Engineer: The target is trigger factor from Candidatus Moranbacteria: MTAQNTILKQTIIEELGLTDLPEEQKAKVLVDLLELVLKRLYIETMDKLTQEDQQELMKMLEEKTESDQVEKFLREKIIDYEEFVKNVVSDLKDELKEDIASFGNVDEAAKS

The starting minibinder is: SEWLRLARIIAEETVEVAEEVAAEAEEEEEEEEEDEEERLVRILIKIFIRLMQRLYARGVGEEFYAYLRSLRRQ

Structure prediction before any mutation:
């Protein structure tokens, strides 16, 4: 994997205080963080949709509807969708900062 | 072990989609977009949607969602 995730690296890695990690570790951490964000976003998005809207979304995905149309659907059904996504990311970052601070205060020797 | 297979599929597709969307965003580059956070959000939305589409194309979309829901109810 290359450094094509520059925006993700600059925003997330720096806010978590991980800039001193080797580049290979940063890349692995970034992928793990992205997966967490996307999993959280999946659940939170479905929770915002009615059951009827969930079924329509699944139908669009099965019919291979174009990505632009799926995005338009989500933005129409979830008011202020971009703000909602910002909040999901912000909540996740706050949870991760707490975990990282815990590692800094607690010696890793105990995990052995 | 079926969860391990699902997790690997998700990881592989996530990386591929993230590279595609990031490369497209960098080629468009600075069309006078101001807010870096707004750009990040738009990129994440595109990645999320394409990932869902790929998971459904592989036949694991509903299985993945059911798995995530089971974790939340814990």
């Amino acid at each position: 994997m290359t450094a094509q995730n520059t925006i993700l690296k600059q925003t997330i890695i720096e806010e978590l205080g991980l800039t001193d990690l080797p580049e290979e570790q940063k890349a692995k951490v970034l992928v793990d963080l992205l997966e967490l964000v996307l999993k959280r976003l999946y659940i939170e998005t479905m929770d915002k949709l009615t059951q009827e809207d969930q079924q329509e979304l699944m139908k669009m995905l099965e019919e291979k509807t174009e990505s632009d149309q799926v995005e338009k659907f989500l933005r129409e059904k979830i008011i202020d969708y971009e703000e909602f996504v910002k909040n999901v990311v912000s909540d996740l970052k706050d949870e991760l900062k707490e975990d990282i601070a815990s590692f800094g205060n607690v010696d890793e020797a105990a995990k052995s | 072990s079926e969860w391990l297979r699902l997790a690997r599929i998700i990881a592989e597709e996530t990386v591929e989609v993230a590279e595609e969307v990031a490369a497209e965003a960098e080629e468009e580059e600075e069309e006078e977009e101001e807010d870096e956070e707004e750009r990040l959000v738009r990129i994440l939305i595109k990645i999320f949607i394409r990932l869902m589409q790929r998971l459904y194309a592989r036949g694991v979309g509903e299985e993945f969602y059911a798995y995530l829901r089971s974790l939340r109810r814990q």

Analyst: All structures and binding outcomes here are computed, not measured.

Engineer: Is binding tighter or looser after swapping the binder's E to T at position 36 and L to Y at position 68?

Analyst: Neither, really, by prediction. In helix 2, T36 settles against target T11. In helix 3, Y68 keeps target Y42 and I43, trades K39 for M46 and hydrogen-bonds to D47. Binder Y65 gains a hydrogen bond to target Q54 but loses Y42. These exchanges may cancel, and the start remains the running best.

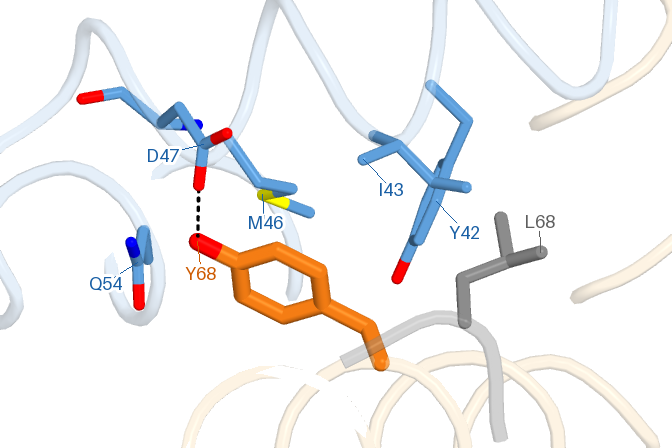
L to Y at position 68, old side chain gray and new orange, with target Y42, I43, M46 and D47 in blue. The close-ups each come from a single predicted structure, whose polar contacts are dashed; the text follows the consensus of the predictions, so the two can differ.

Engineer: Does the variant with V to D at position 41 bind more tightly than the running best?

Analyst: No, less tightly, as modelled, so it is dropped. In helix 2, valine rests on target E82, V85 and K86, while aspartate keeps only K86. A carboxylate probably suits neither the nonpolar V85 nor the negative E82.

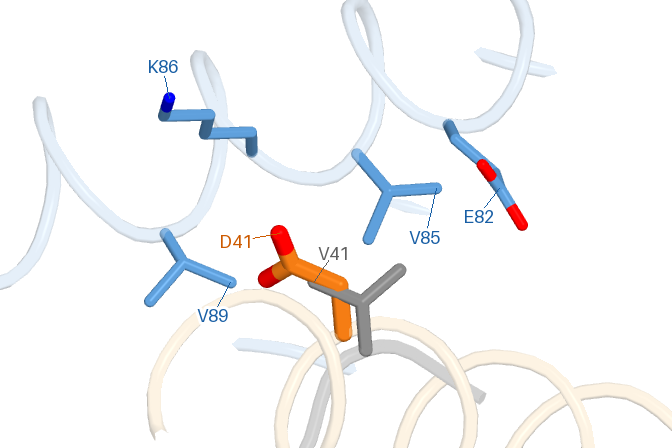
V to D at position 41, with target E82, V85 and K86.

Engineer: Is it correct that L to Y at position 40 outperforms the running best?

Analyst: Incorrect; predicted binding is on par. This helix 2 leucine touches target L8 and T11. Tyrosine keeps L8 and exchanges T11 for I7 and V89, while binder R39 loses I7. The ring seems to redistribute packing without improving it.

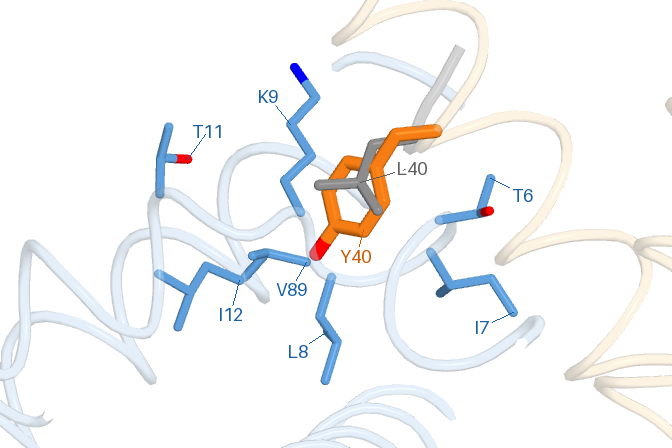
L to Y at position 40, with target I7, L8, T11 and V89.

Engineer: Label A to Y at position 11 plus V to F at position 15 as gain, loss or neutral.

Analyst: Neutral, by prediction. In helix 1, alanine only grazes target E35, whereas Y11 lies against V31 and E35 and makes a backbone hydrogen bond to E35. F15 keeps target V31 but loses M1. Together, the rings bring no evident benefit.

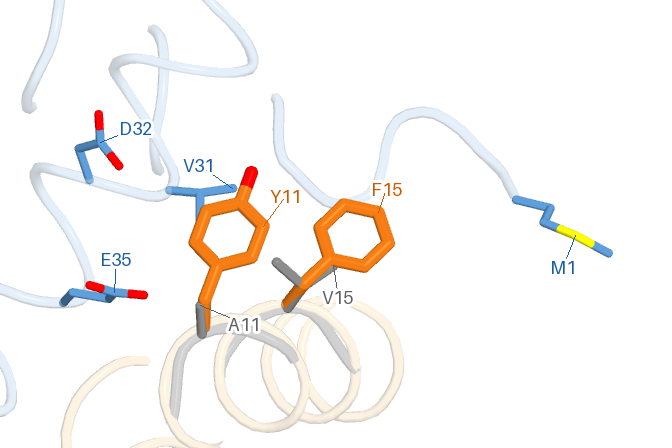
A to Y at position 11 and V to F at position 15, with target M1, V31 and E35.

Engineer: What do you expect from V to I at position 41, Y to Q at position 56 and L to V at position 68?

Analyst: Probably no change in predicted binding. I41 keeps valine's three partners. Q56, in helix 2, holds target L61 and E62 but loses M58, and V68 holds target K39 and I43 but loses Y42. Some trimming at these two positions appears tolerable.

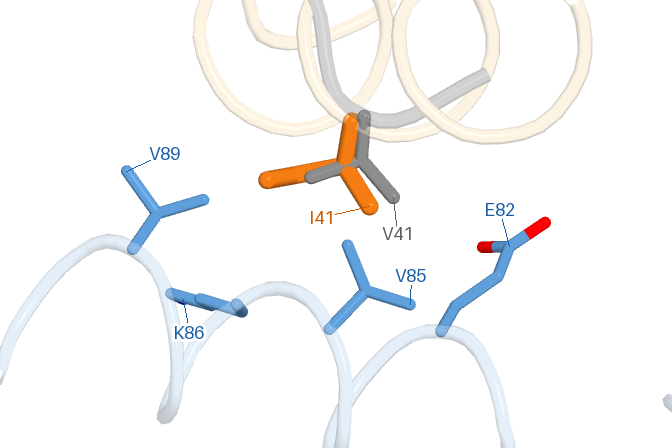
V to I at position 41, with target E82, V85 and K86.

Engineer: Tighter or looser after T to I at position 14 and V to I at position 41?

Analyst: Neither, in the prediction. In helix 1, I14 adds target L38 to threonine's L34 and E35, and I41 again matches valine's contacts. The extra nonpolar bulk fits without apparent reward, so the start is still the running best.

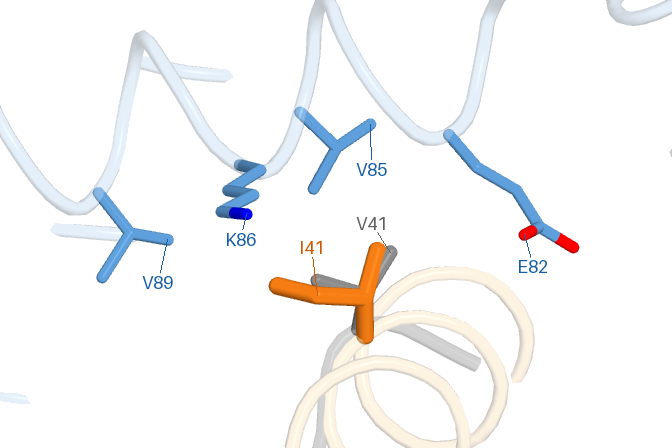
V to I at position 41, with target E82, V85, K86 and V89.

Engineer: With A to N at position 11 and Q to L at position 53, does the variant bind more tightly than the running best?

Analyst: Yes, it is predicted to, and both swaps carry forward. N11 hydrogen-bonds to target E35, which alanine hardly reaches. In helix 2, L53 gives up glutamine's hydrogen bonds to target S67 and the T65 backbone, stays against L61 and S67, and adds K64. Leucine may suit L61 and the lysine's hydrocarbon stem, while being easier to take out of water than an amide. Either swap could be responsible.

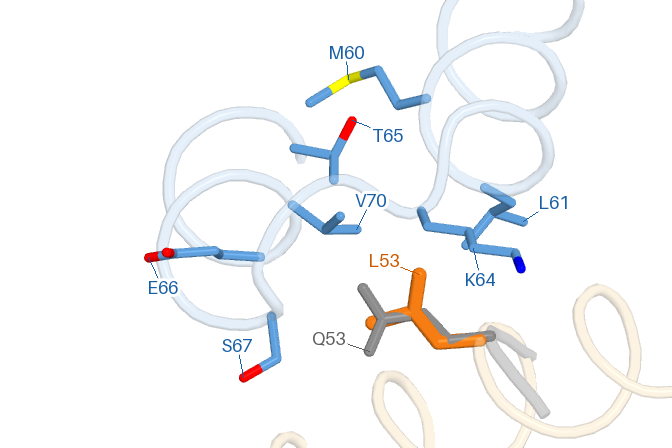
Q to L at position 53, with target L61, K64, T65 and S67.

Engineer: Is it correct that Y to R at position 56 with Y to A at position 65 outperforms the running best?

Analyst: Incorrect; computed performance is level. R56 keeps target L61 and E62 and adds a salt bridge to the latter. In helix 3, A65 retains target Y42 but loses M46. The bridge may offset the lost packing, or both may matter little. Neither swap is kept.

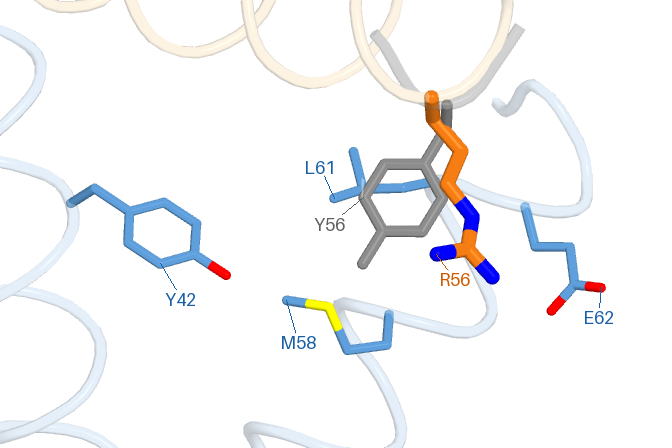
Y to R at position 56, with target L61 and E62.

Engineer: Gain, loss or neutral for E to D at position 36 and R to V at position 72?

Analyst: Neutral, as modelled. Either acid at 36 only brushes the target around Q10 and T11. In helix 3, V72 keeps target I43 but forfeits arginine's salt bridge to D47, which suggests that bridge contributes little.

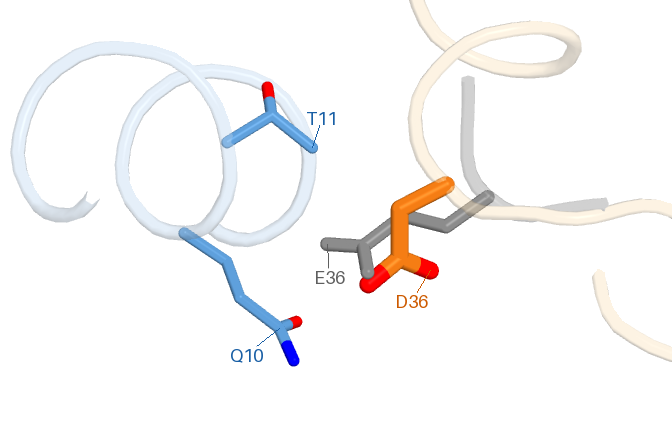
E to D at position 36, with target Q10 and T11.

Engineer: What would V to I at position 41 do to binding on its own?

Analyst: Probably nothing, the prediction says. Both side chains lie against target E82, V85 and K86. Given the aspartate result, this site seems to care more about nonpolar character than about one extra carbon.

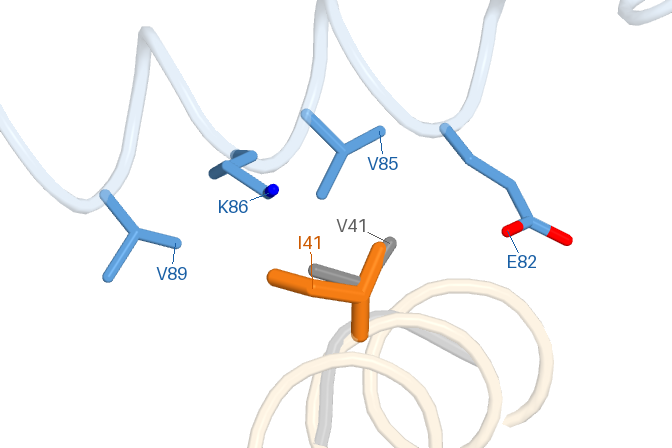
V to I at position 41, with target E82, V85 and K86.

Engineer: Tighter or looser after E to N at position 36 and R to H at position 72?

Analyst: Neither, as computed. N36 stays at the fringe of target Q10 and T11. H72 touches target I43 without bridging to D47, so that charge pair again looks dispensable, perhaps because water competes for it.

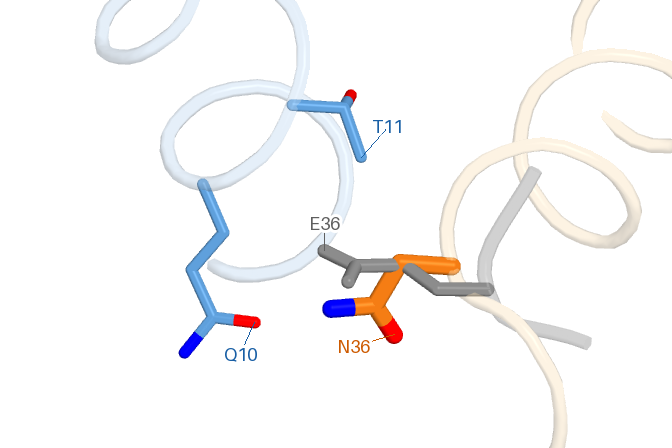
E to N at position 36, with target Q10 and T11.

Engineer: Take L to D at position 40, L to F at position 51 and Y to A at position 65. Does that bind more tightly than the running best?

Analyst: Yes, more tightly by prediction, and all three carry forward. D40 trades leucine's packing against target I7 and L8 for a salt bridge with K9, in a loop. In helix 2, F51 offers target L38 a broader surface than leucine does, and binder L44 gains target L41 and V85. A65 keeps target Y42 and loses M46. The charge pair or the fuller packing could explain the gain, but no swap is isolated.

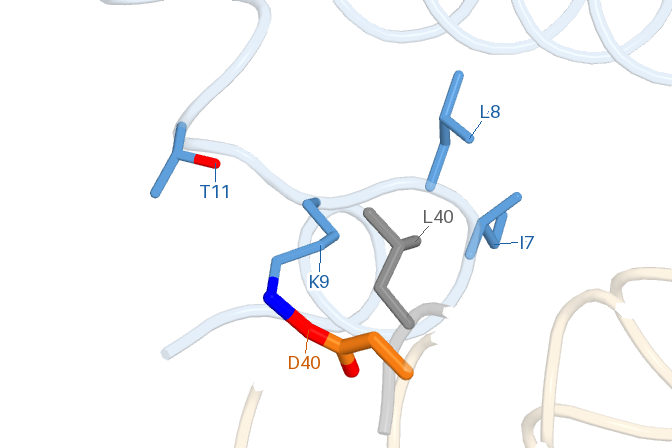
L to D at position 40, with target I7, L8 and K9.

Engineer: Is it correct that A to E at position 7 outperforms the running best?

Analyst: Correct; it does in predicted binding, and becomes the running best. Neither residue at this helix 1 position makes a lasting contact with the target, so the contacts do not explain the gain.

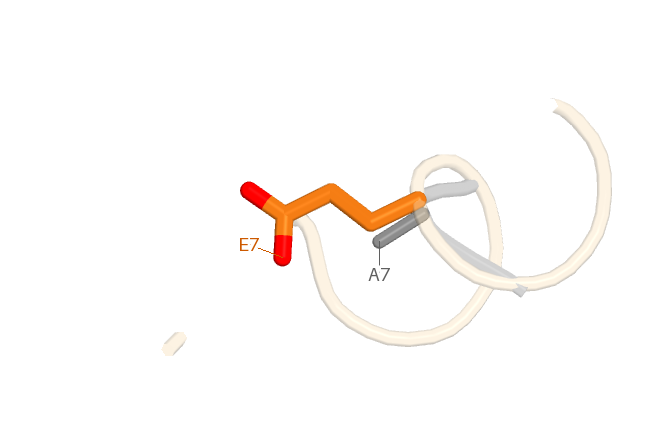
A to E at position 7, with no target residue close enough to draw.

Engineer: Label this one gain, loss or neutral: I to L at position 10, Y to H at position 56 and A to Q at position 65.

Analyst: Neutral in the prediction, so it is set aside. In helix 1, L10 keeps target E35 but loses K39. H56 stays on target L61 and replaces packing against E62 with a hydrogen bond, while Q65 adds one to target Y42. These bonds may merely replace bonds to water.

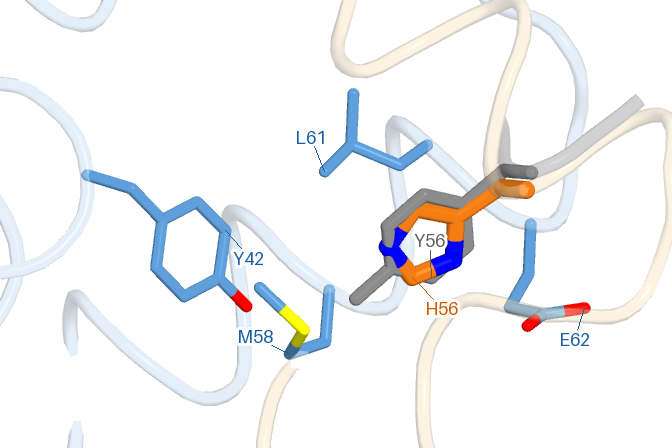
Y to H at position 56, with target L61 and E62.

Engineer: What do you expect E to Y at position 26 and F to S at position 51 to do to binding?

Analyst: Probably weaken it, by prediction. Position 26, in helix 1, has no stable target contact either way. S51 scarcely reaches target L38, which phenylalanine covers, and binder I45, F48 and F64 lose target E82, T45 and K39 respectively. A small polar residue at a nonpolar patch is the likelier cause, though the swaps come together.

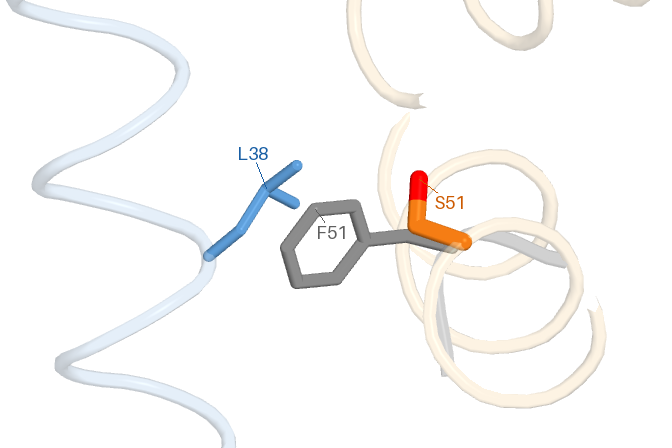
F to S at position 51, with target L38.

Engineer: Tighter or looser after E to G at position 36?

Analyst: Neither, really, as modelled. In the running best, E36 forms a salt bridge with target K9, and glycine removes it. Binder D40 also pairs with K9, which may make a second acid redundant. E36 stays.

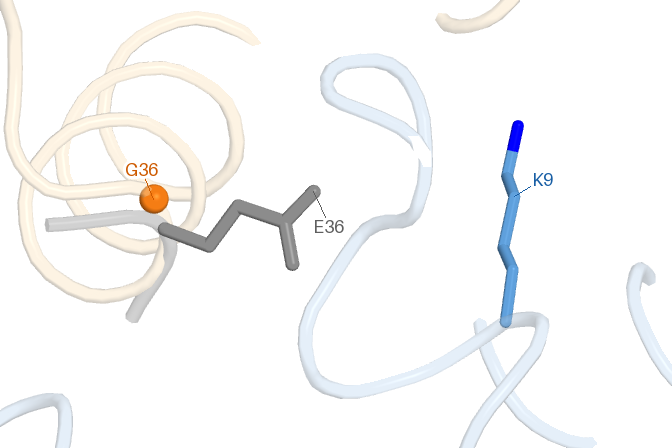
E to G at position 36, with target K9.

Engineer: Does the variant with I to L at position 10, N to P at position 11 and L to V at position 68 bind more tightly than the running best?

Analyst: No, predicted binding is weaker. L10 loses target K39, P11 loses the hydrogen bond to target E35, and V68 keeps leucine's partners. L10 and V68 each appear in neutral variants, so suspicion falls on proline, which lacks the backbone NH a helix uses and may distort helix 1.

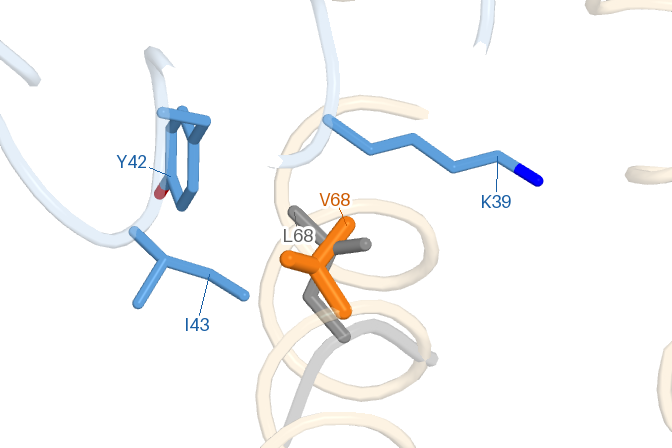
L to V at position 68, with target K39, Y42 and I43.

Engineer: Is it correct that I to S at position 10, R to K at position 50 and F to M at position 64 together outperform the running best?

Analyst: Incorrect; the variant is predicted to fall far short. S10 hydrogen-bonds to target E35 but gives up isoleucine's packing against E35 and K39. In helix 3, M64 keeps target Y42 but also loses K39. Position 50, in helix 2, only skims target S67 either way. Binder V15 and L68 lose target V31 and Y42 respectively. Stripping two nonpolar contacts from K39 plausibly loosens this region, though no single swap can be blamed.

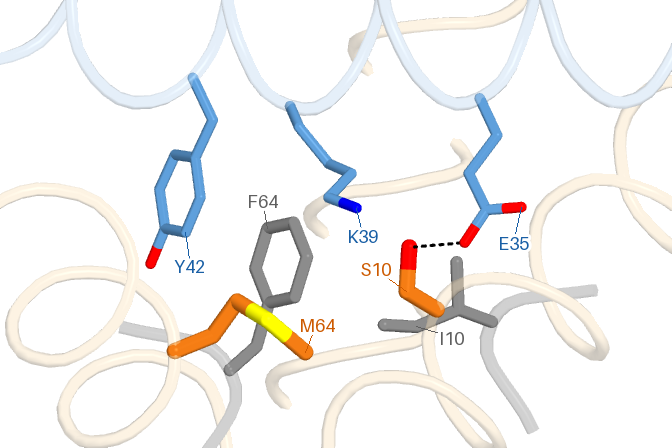
I to S at position 10 and F to M at position 64, with target E35, K39 and Y42.

Engineer: Which design is best overall?

Analyst: The one carrying E7, N11, D40, F51, L53 and A65. It is predicted to bind far better than the start, with a confidently modelled interface: SEWLRLERIINEETVEVAEEVAAEAEEEEEEEEEDEEERDVRILIKIFIRFMLRLYARGVGEEFAAYLRSLRRQ

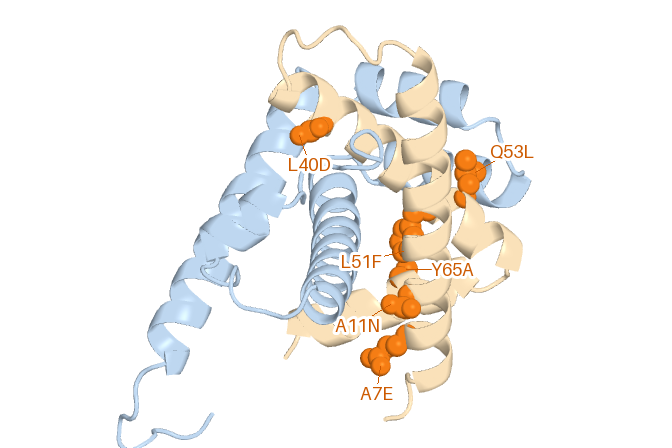
The final complex, target pale blue and binder pale orange, with side chains that differ from the start as orange spheres.

Engineer: What does this target want from a binder?

Analyst: The predictions favor a nonpolar face on helix 2, with valine or isoleucine at 41 against target V85 and a large hydrophobic residue at 51 against target L38. Binder L44, I45, F48, I49 and M52 fill out that face, though no swap tests them. From helices 1 and 3, the favored design sets I10, F64 and L68 around target K39, with the last two also against Y42.

Around that core, they favor N11 facing target E35 together with L53 beside target L61, and D40 facing target K9 together with F51 and A65, each supported only as a combination. Glutamate at 7 is favored for no visible reason. Binder positions 36, 56, 65 and 72 look tolerant, and extra hydrogen bonds there bring no evident gain.

The predictions argue against aspartate at 41 and, from combined swaps, against serine at 51, proline within helix 1, and giving up the packing at 10 and 64 together.